# Nanobody mutations at the edge of a 4-fold beta flower domain

A loop glutamate, contacted by several residues of the starting binder, was the most distinctive feature of this site. The target was a 4-fold beta flower domain-containing protein from Acidobacteriota, possibly a single domain of it, and the binder was a nanobody. All structures and binding effects described here were predicted by computation, and none was measured in the laboratory.

Target: MERPLYDLNGQAVAYIADDGERTICLWNGLAVAYIDEQLDCYGWNGQCLGWIEGGVLFDDRGQGVGFLRAEYSTRLRSEPGRQAKIVKRAKHPKSPPCPRPARPRGNSHLPLIDFLKAGAIDRA

Starting nanobody: QVQLAESGGGLVQPGGSLRLSCSASGGIFRDYVMGWYRQAPGKQRELVASISLGRGERTNYADSVKGRFTISRDNVEKRVYLEMNNLKPEDTAVYYCNAESVFSEYWGQGTQVTVSS

Structure prediction before any mutation:
């Protein structure tokens, strides 16, 4: 099952594809990012965007920008239908990983959709 | 759910060695980054070592333990190990096993390591 990635308002804006590569696809089917073997989040463009910790996606400042566990919200919004996946292009080489602060630094003001689009190499 | 159980802690003299083991049950073991953390009294918990999910091709170590400690995983037996050599009094702490996937995180109950002159 391809589990949703929720923004901080409980809206599913992306999902983790069941393709063996932990690809993050936007709801329109575009691959924009992925989670590597150390749980760092990279854009398709190779930029380190953040990381996963405890089912929360953090940005490169250590601020929470989204979450993968439905139970983290008391108010999940209804999910629209997903569009067909767009054919993936080759990933760009990875940049160095983001430094991780020792403690989370609250919530990001950047919407999850904009955070993920920063990883795209195709028009989002 | 994943359940983690640590073993191998104990009292050892400075310069000695210990091998910690963590057994995992539940879940799909290969989906987890496995790690060892430690916490001394009055201090914050800190990462000691981690090993990537899957075949464990990447490892990370705290600077204070590099060259002395080695993390490894056995995906058949669903275990992660920490070989600790040349132990020092500052290594004294409760050591915790950690398992983290994209979706969830689990902790063991901890095992005490005491290095006493």
């Amino acid at each position: 099952m391809e589990r949703p990635l929720y923004d901080l308002n409980g809206q599913a804006v992306a999902y983790i594809a069941d393709d063996g590569e932990r690809t993050i696809c936007l709801w329109n089917g575009l691959a924009v990012a992925y989670i590597d073997e150390q749980l760092d989040c990279y854009g398709w463009n190779g930029q380190c965007l953040g990381w996963i910790e405890g089912g929360v996606l953090f940005d490169d400042r250590g601020q929470g920008v989204g979450f993968l566990r439905a139970e983290y919200s008391t108010r999940l919004r209804s999910e629209p239908g997903r569009q067909a996946k767009i054919v993936k292009r080759a990933k760009h080489p990875k940049s160095p990983p983001c430094p991780r602060p020792a403690r989370p630094r609250g919530n990001s003001h950047l919407p999850l959709i904009d955070f993920l689009k920063a990883g795209a190499i195709d028009r989002a | 759910q994943v359940q983690l159980a640590e073993s191998g802690g104990g009292l050892v003299q400075p310069g000695g060695s210990l091998r910690l083991s963590c057994s995992a049950s539940g879940g799909i073991f290969r989906d987890y980054v496995m790690g060892w953390y430690r916490q001394a009294p009055g201090k914050q918990r800190e990462l000691v070592a981690s090993i990537s999910l899957g075949r464990g091709e990447r490892t990370n170590y705290a600077d204070s333990v590099k060259g002395r400690f080695t993390i490894s995983r056995d995906n058949v037996e669903k275990r992660v190990y920490l070989e600790m050599n040349n132990l020092k009094p500052e290594d004294t702490a409760v050591y915790y096993c950690n398992a983290e996937s994209v979706f969830s995180e689990y902790w063991g109950q901890g095992t005490q390591v005491t290095v006493s002159s």

Residues were numbered sequentially along each chain, without an antibody scheme. The glutamate, target E37, met the binder's CDR2, while CDR1 lay against target Q38 and L39 and CDR3 reached target R3, R22, G54 and L68, among others. Every mutation was made in the binder, on the best design so far (the current lead).

## Design 1: S52->T + R58->K + F103->M

In CDR2, S52 rested against target E37, and R58 formed a salt bridge with E37 and a hydrogen bond with target Q38. In CDR3, F103 contacted target R3, I16 and L68. With these mutations in place, the binder was predicted to underperform the starting design. No reliable pose emerged. Lysine may have been unable to serve both partners of the arginine, but no mutation was isolated.

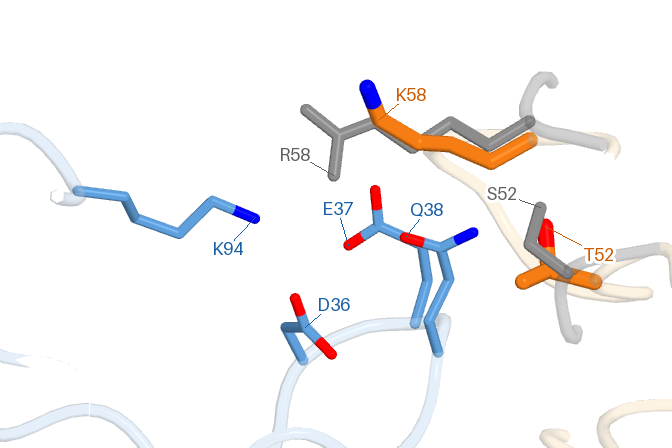
R58->K and S52->T laid onto the earlier pose near target E37, Q38 and K94, with old side chains gray, new ones orange and target residues blue. In every panel, a dashed line is a polar contact in that particular model; the discussion ignores those that don't recur across predictions.

## Design 2: V33->W + E100->R + S101->F

V33 in CDR1 lay against target Q38 and L39. In CDR3, E100 contacted target L39 and E53 and hydrogen-bonded to the backbone of target G54, while S101 grazed target L39 and I52. The predicted consequence for complex formation was a loss. The binder could not be placed with confidence, and these larger side chains may together have crowded target L39.

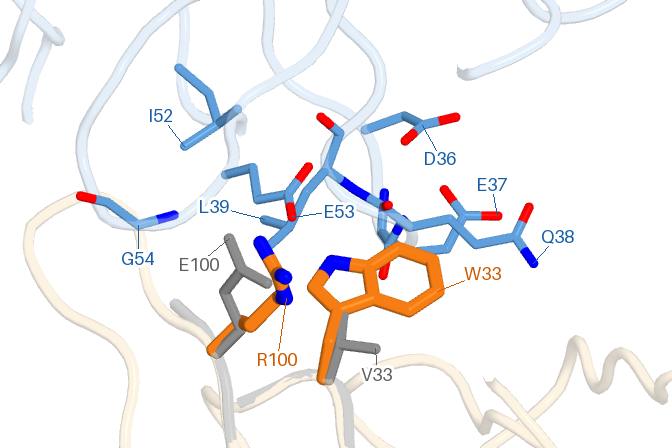
V33->W and E100->R laid onto the earlier pose near target Q38, L39, E53 and G54.

## Design 3: R58->P + V102->I + E105->Y

R58 bonded to target E37 and Q38, while in CDR3, V102 touched target R22 and I35 and E105 lay against target G54. Computed affinity decreased relative to the current lead, still the starting design. The pose was uncertain. Proline cannot form a salt bridge, which offered one possible explanation.

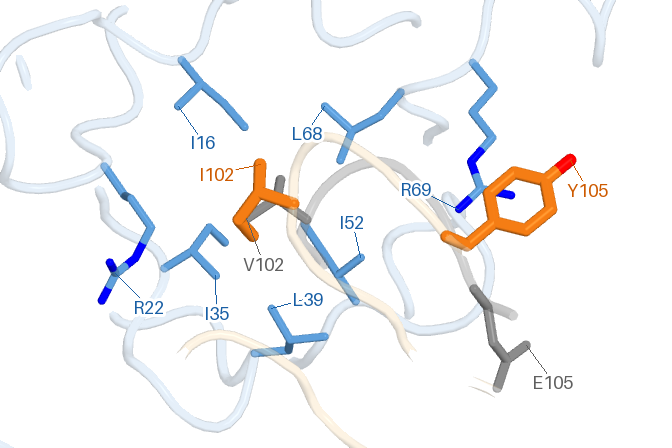
V102->I and E105->Y with target R22, I35, L68 and R69.

## Design 4: E105->S

The only target contact of E105 was with G54. With serine in its place, the binder was predicted to outperform the current lead by a wide margin, and the mutation was carried forward. S105 only brushed G54, so no new contact explained the gain. Removing a long, acidic side chain from the vicinity of target E53 may have relieved crowding or repulsion.

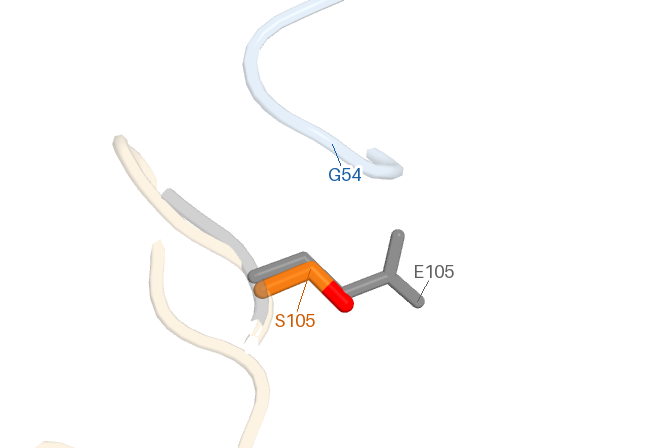
E105->S beside target G54.

## Design 5: F103->V

In the new lead, F103 rested on target R3 and L68. The mutation made essentially no difference to predicted complex formation and was not retained. V103 kept the contact with R3, gave up L68 and made a backbone hydrogen bond to target R69, while binder V102 lost touch with target R22. These changes may have offset one another, and the aromatic ring appeared dispensable.

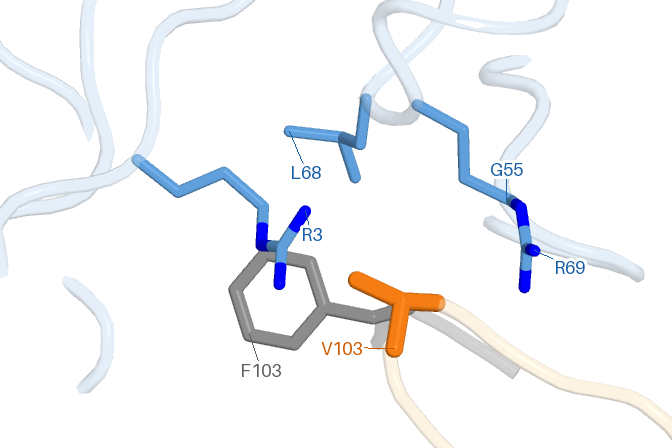
F103->V with target R3, G55, L68 and R69.

## Design 6: S101->G

S101 made only marginal contact with target L39 and I52. Modelled affinity fell sharply relative to the current lead. No dependable pose was obtained, and such light contacts did not explain the loss. Glycine allows more backbone conformations and may have loosened CDR3 in this particular sequence.

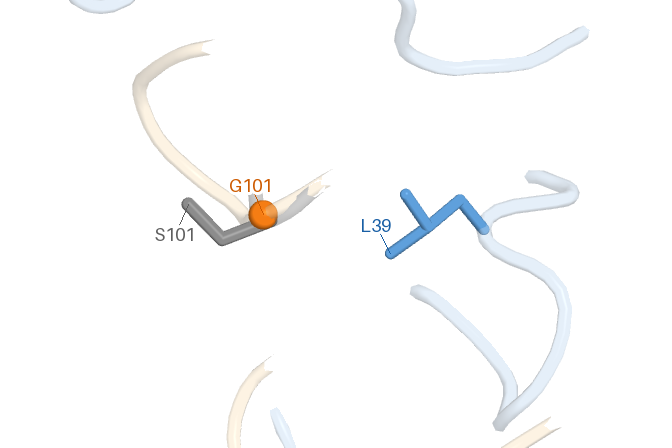
S101->G laid onto the earlier pose beside target L39.

## Design 7: V102->Y + S104->W + S105->T

Along CDR3, V102 contacted target R22, S104 grazed target R69 and S105 grazed target G54. With these mutations in place, the binder was predicted to fall far short of the current lead. Its position on the target was unresolved. Two large aromatic side chains may have been more than the loop could accommodate there.

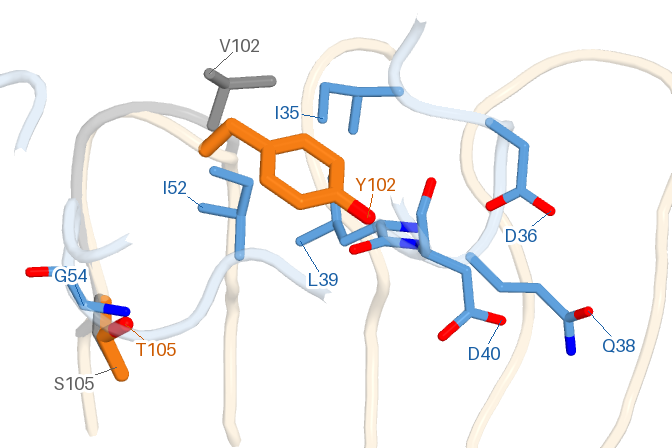
V102->Y and S105->T laid onto the earlier pose near target I35, L39, I52 and G54.

## Design 8: S104->Y

S104 just reached target R69. The predicted consequence of tyrosine for complex formation was a gain, and this design became the current lead. Y104 settled against R69, and binder framework residue Q44 gained a hydrogen bond to target R103. An aromatic ring offers arginine a broad surface that serine lacks, which probably contributed.

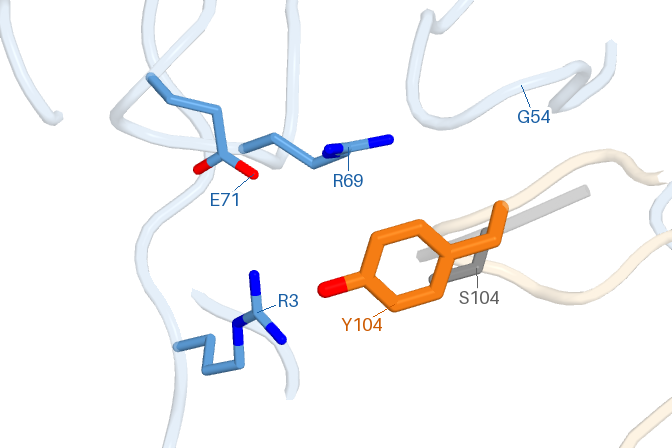
S104->Y with target R3, G54, R69 and E71.

## Design 9: L53->H + F103->N + Y104->W

L53 in CDR2 contacted target R22 and E37 and shared a backbone hydrogen bond with E37. F103 lay against target R3 and L68, and Y104 against target R69. Computed affinity decreased steeply relative to the current lead. No trustworthy pose was found. Replacing two hydrophobic residues with polar ones may have weakened both CDR2 and CDR3 contacts, although the tryptophan could also have been responsible.

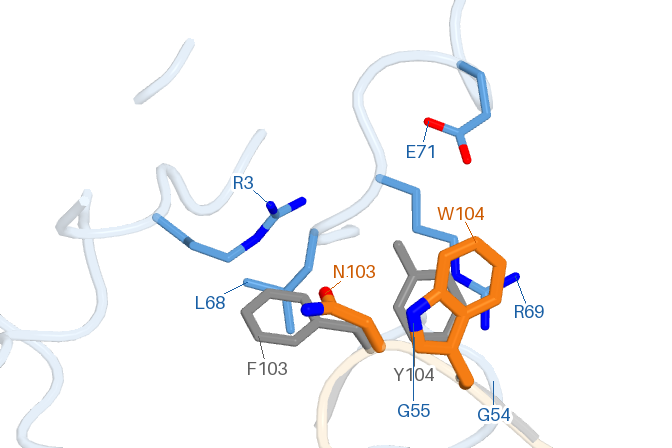
F103->N and Y104->W with target R3, G55, L68 and R69.

## Design 10: R55->G + S101->G + F103->V

R55 in CDR2 had no consistent target contact, S101 brushed target L39 and I52, and F103 rested on target R3 and L68. With these mutations in place, the binder was predicted to outperform the current lead, and all three were carried forward.

Binder G55 still had no steady contact, and G101 remained marginal. V103 lay against target R3 and R69 and formed a backbone-to-backbone hydrogen bond with target G55. Separately, and before Y104 was present, S101->G had been strongly unfavorable and F103->V neutral. The gain therefore could not be assigned to one mutation and may have depended on the shape of the whole loop.

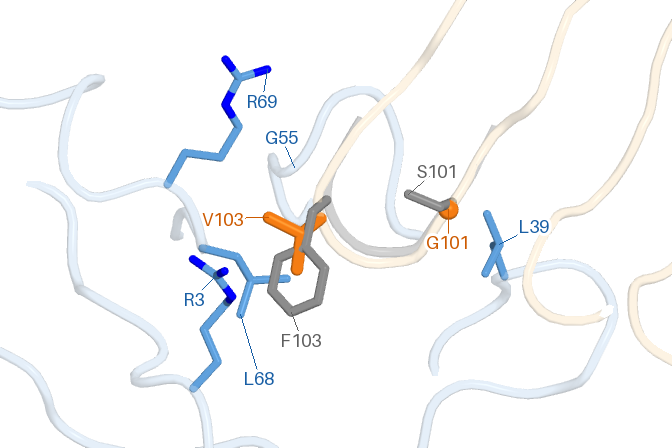
F103->V and S101->G with target R3, L39, G55 and R69.

## Design 11: E100->K

E100 contacted target L39 and E53 and hydrogen-bonded to the backbone of target G54. Reversing its charge made no appreciable difference to predicted complex formation, and the glutamate was kept. K100 only skimmed L39 and E53, without the hydrogen bond. Either the original contacts contributed little, or a better charge match with E53 compensated for their loss.

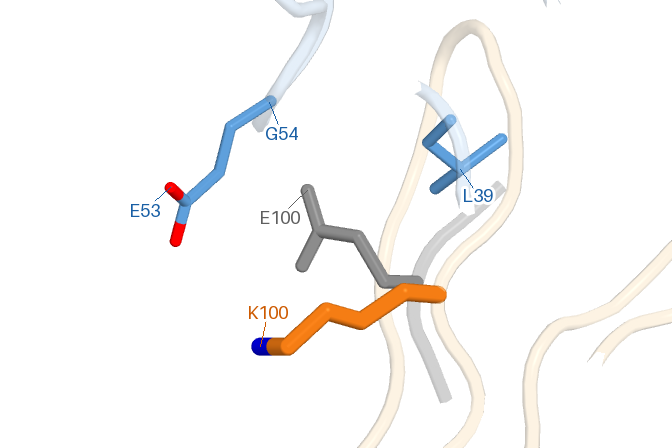
E100->K with target L39, E53 and G54.

## Design 12: S52->R

S52 sat against target E37. Modelled affinity dropped far below that of the current lead. R52 formed a salt bridge with E37, but binder R58 lost its own bridge to that residue and its packing against target Q38, and binder V102 lost target R22. The new arginine apparently competed for a carboxylate that was already paired, disturbing the wider interface.

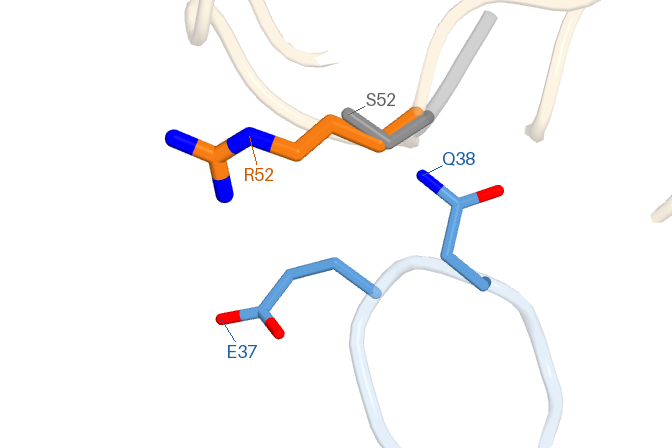
S52->R with target E37 and Q38.

## Design 13: R58->L + V102->I + Y104->D

R58 bonded to target E37 and Q38 and lay near the like-charged target K94. V102 contacted target R22, and Y104 target R69. With these mutations in place, the binder was predicted to underperform the current lead severely.

L58 kept contact with Q38, including a backbone hydrogen bond, but the salt bridge was gone. I102 still touched R22, whereas D104 made no steady contact despite having the opposite charge to R69. Binder V103 exchanged its hydrogen bond with target G55 for one with R69. Loss of the salt bridge and the aromatic contact were both plausible causes.

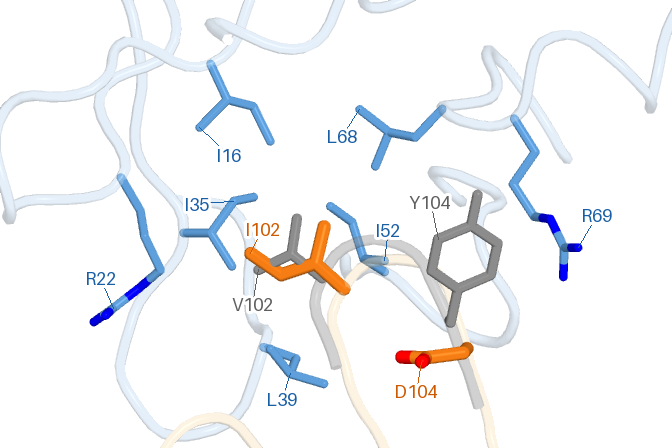
V102->I and Y104->D with target R22, I35, L68 and R69.

## Design 14: V103->L

V103 lay against target R3 and R69, with its backbone bonded to that of target G55. The predicted consequence for complex formation was a loss. L103 kept these contacts and added target L68, while binder V102 gained a backbone hydrogen bond with target G55 but lost target R22. Leucine may have shifted the loop unfavorably, although a similar loss of R22 had accompanied the neutral result in design 5.

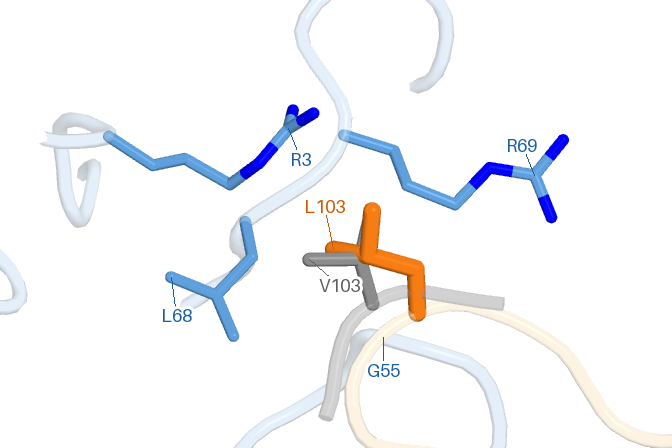
V103->L with target R3, G55, L68 and R69.

## Design 15: V33->R

V33 rested on target Q38 and L39. Computed affinity roughly matched that of the current lead, so valine was retained. R33 kept both contacts and hydrogen-bonded to the backbone of Q38, and binder S52 also came to touch Q38. The arginine lay close to target R100, however, and repulsion may have cancelled these benefits.

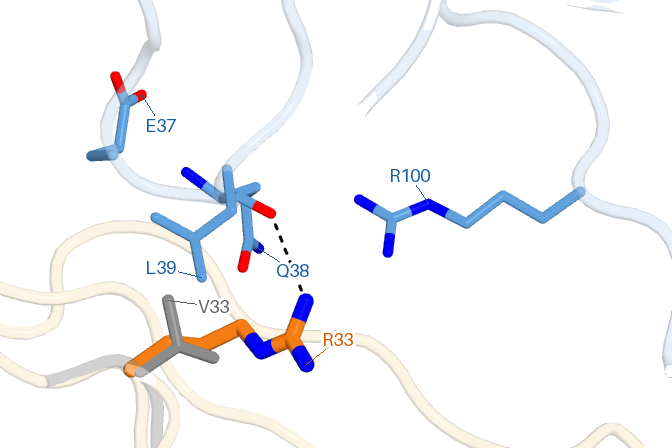
V33->R with target E37, Q38, L39 and R100.

## Design 16: V33->I + G101->P + V102->Y

V33 contacted target Q38 and L39, G101 grazed target L39 and I52, and V102 touched target R22. With these mutations in place, the binder was predicted to perform far below the current lead. No convincing pose resulted. Proline may have distorted CDR3, or tyrosine, also present in design 7, may have been too large at position 102.

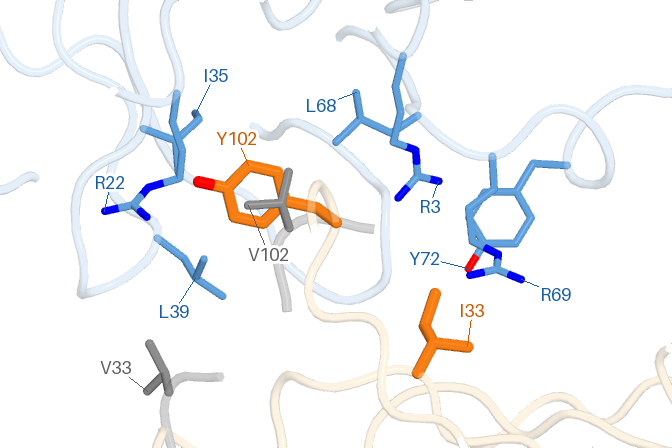
V102->Y and V33->I with target R22, I35, L39 and L68.

## Final design: R55->G + S101->G + F103->V + S104->Y + E105->S

Design 10 was the best overall. Its interface was modelled with confidence, and it was predicted to bind far better than the starting nanobody.

Final nanobody: QVQLAESGGGLVQPGGSLRLSCSASGGIFRDYVMGWYRQAPGKQRELVASISLGGGERTNYADSVKGRFTISRDNVEKRVYLEMNNLKPEDTAVYYCNAEGVVYSYWGQGTQVTVSS

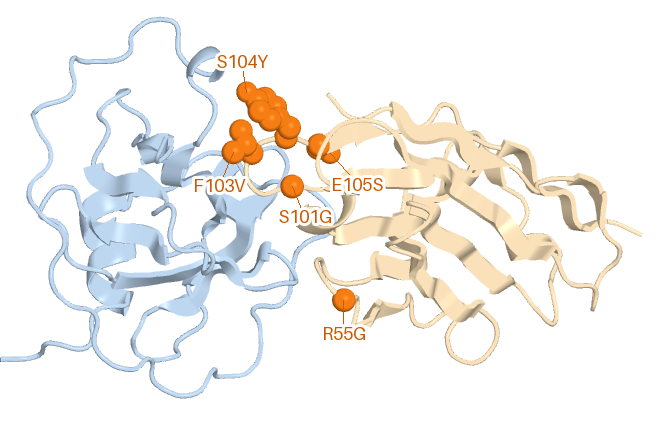
The whole final complex, with the target pale blue, the binder pale orange and side chains that differ from the start as orange spheres.

## What the predictions favored

Around target E37, the predictions favored a single arginine partner at binder position 58, a small serine at 52, and leucine at 53 with its backbone bonded to E37. A competing arginine at 52 was strongly disfavored. Every design that replaced R58 or L53 fared worse, though always alongside other mutations. Binder V33 and E100 covered target Q38, L39 and E53, but tolerated arginine and lysine, respectively, without benefit.

In CDR3, the predictions favored compact valines at 102 and 103 against target R22, R3 and R69, with the backbone of 103 bonded to target G55. They also favored tyrosine at 104 against R69, and serine over glutamate at 105. Glycine at 101 appeared only in the favored combination and was costly alone. The predictions argued against leucine at 103 in the final loop and, less firmly because they were never tested singly, against tyrosine at 102, tryptophan or aspartate at 104, and proline at 58 or 101.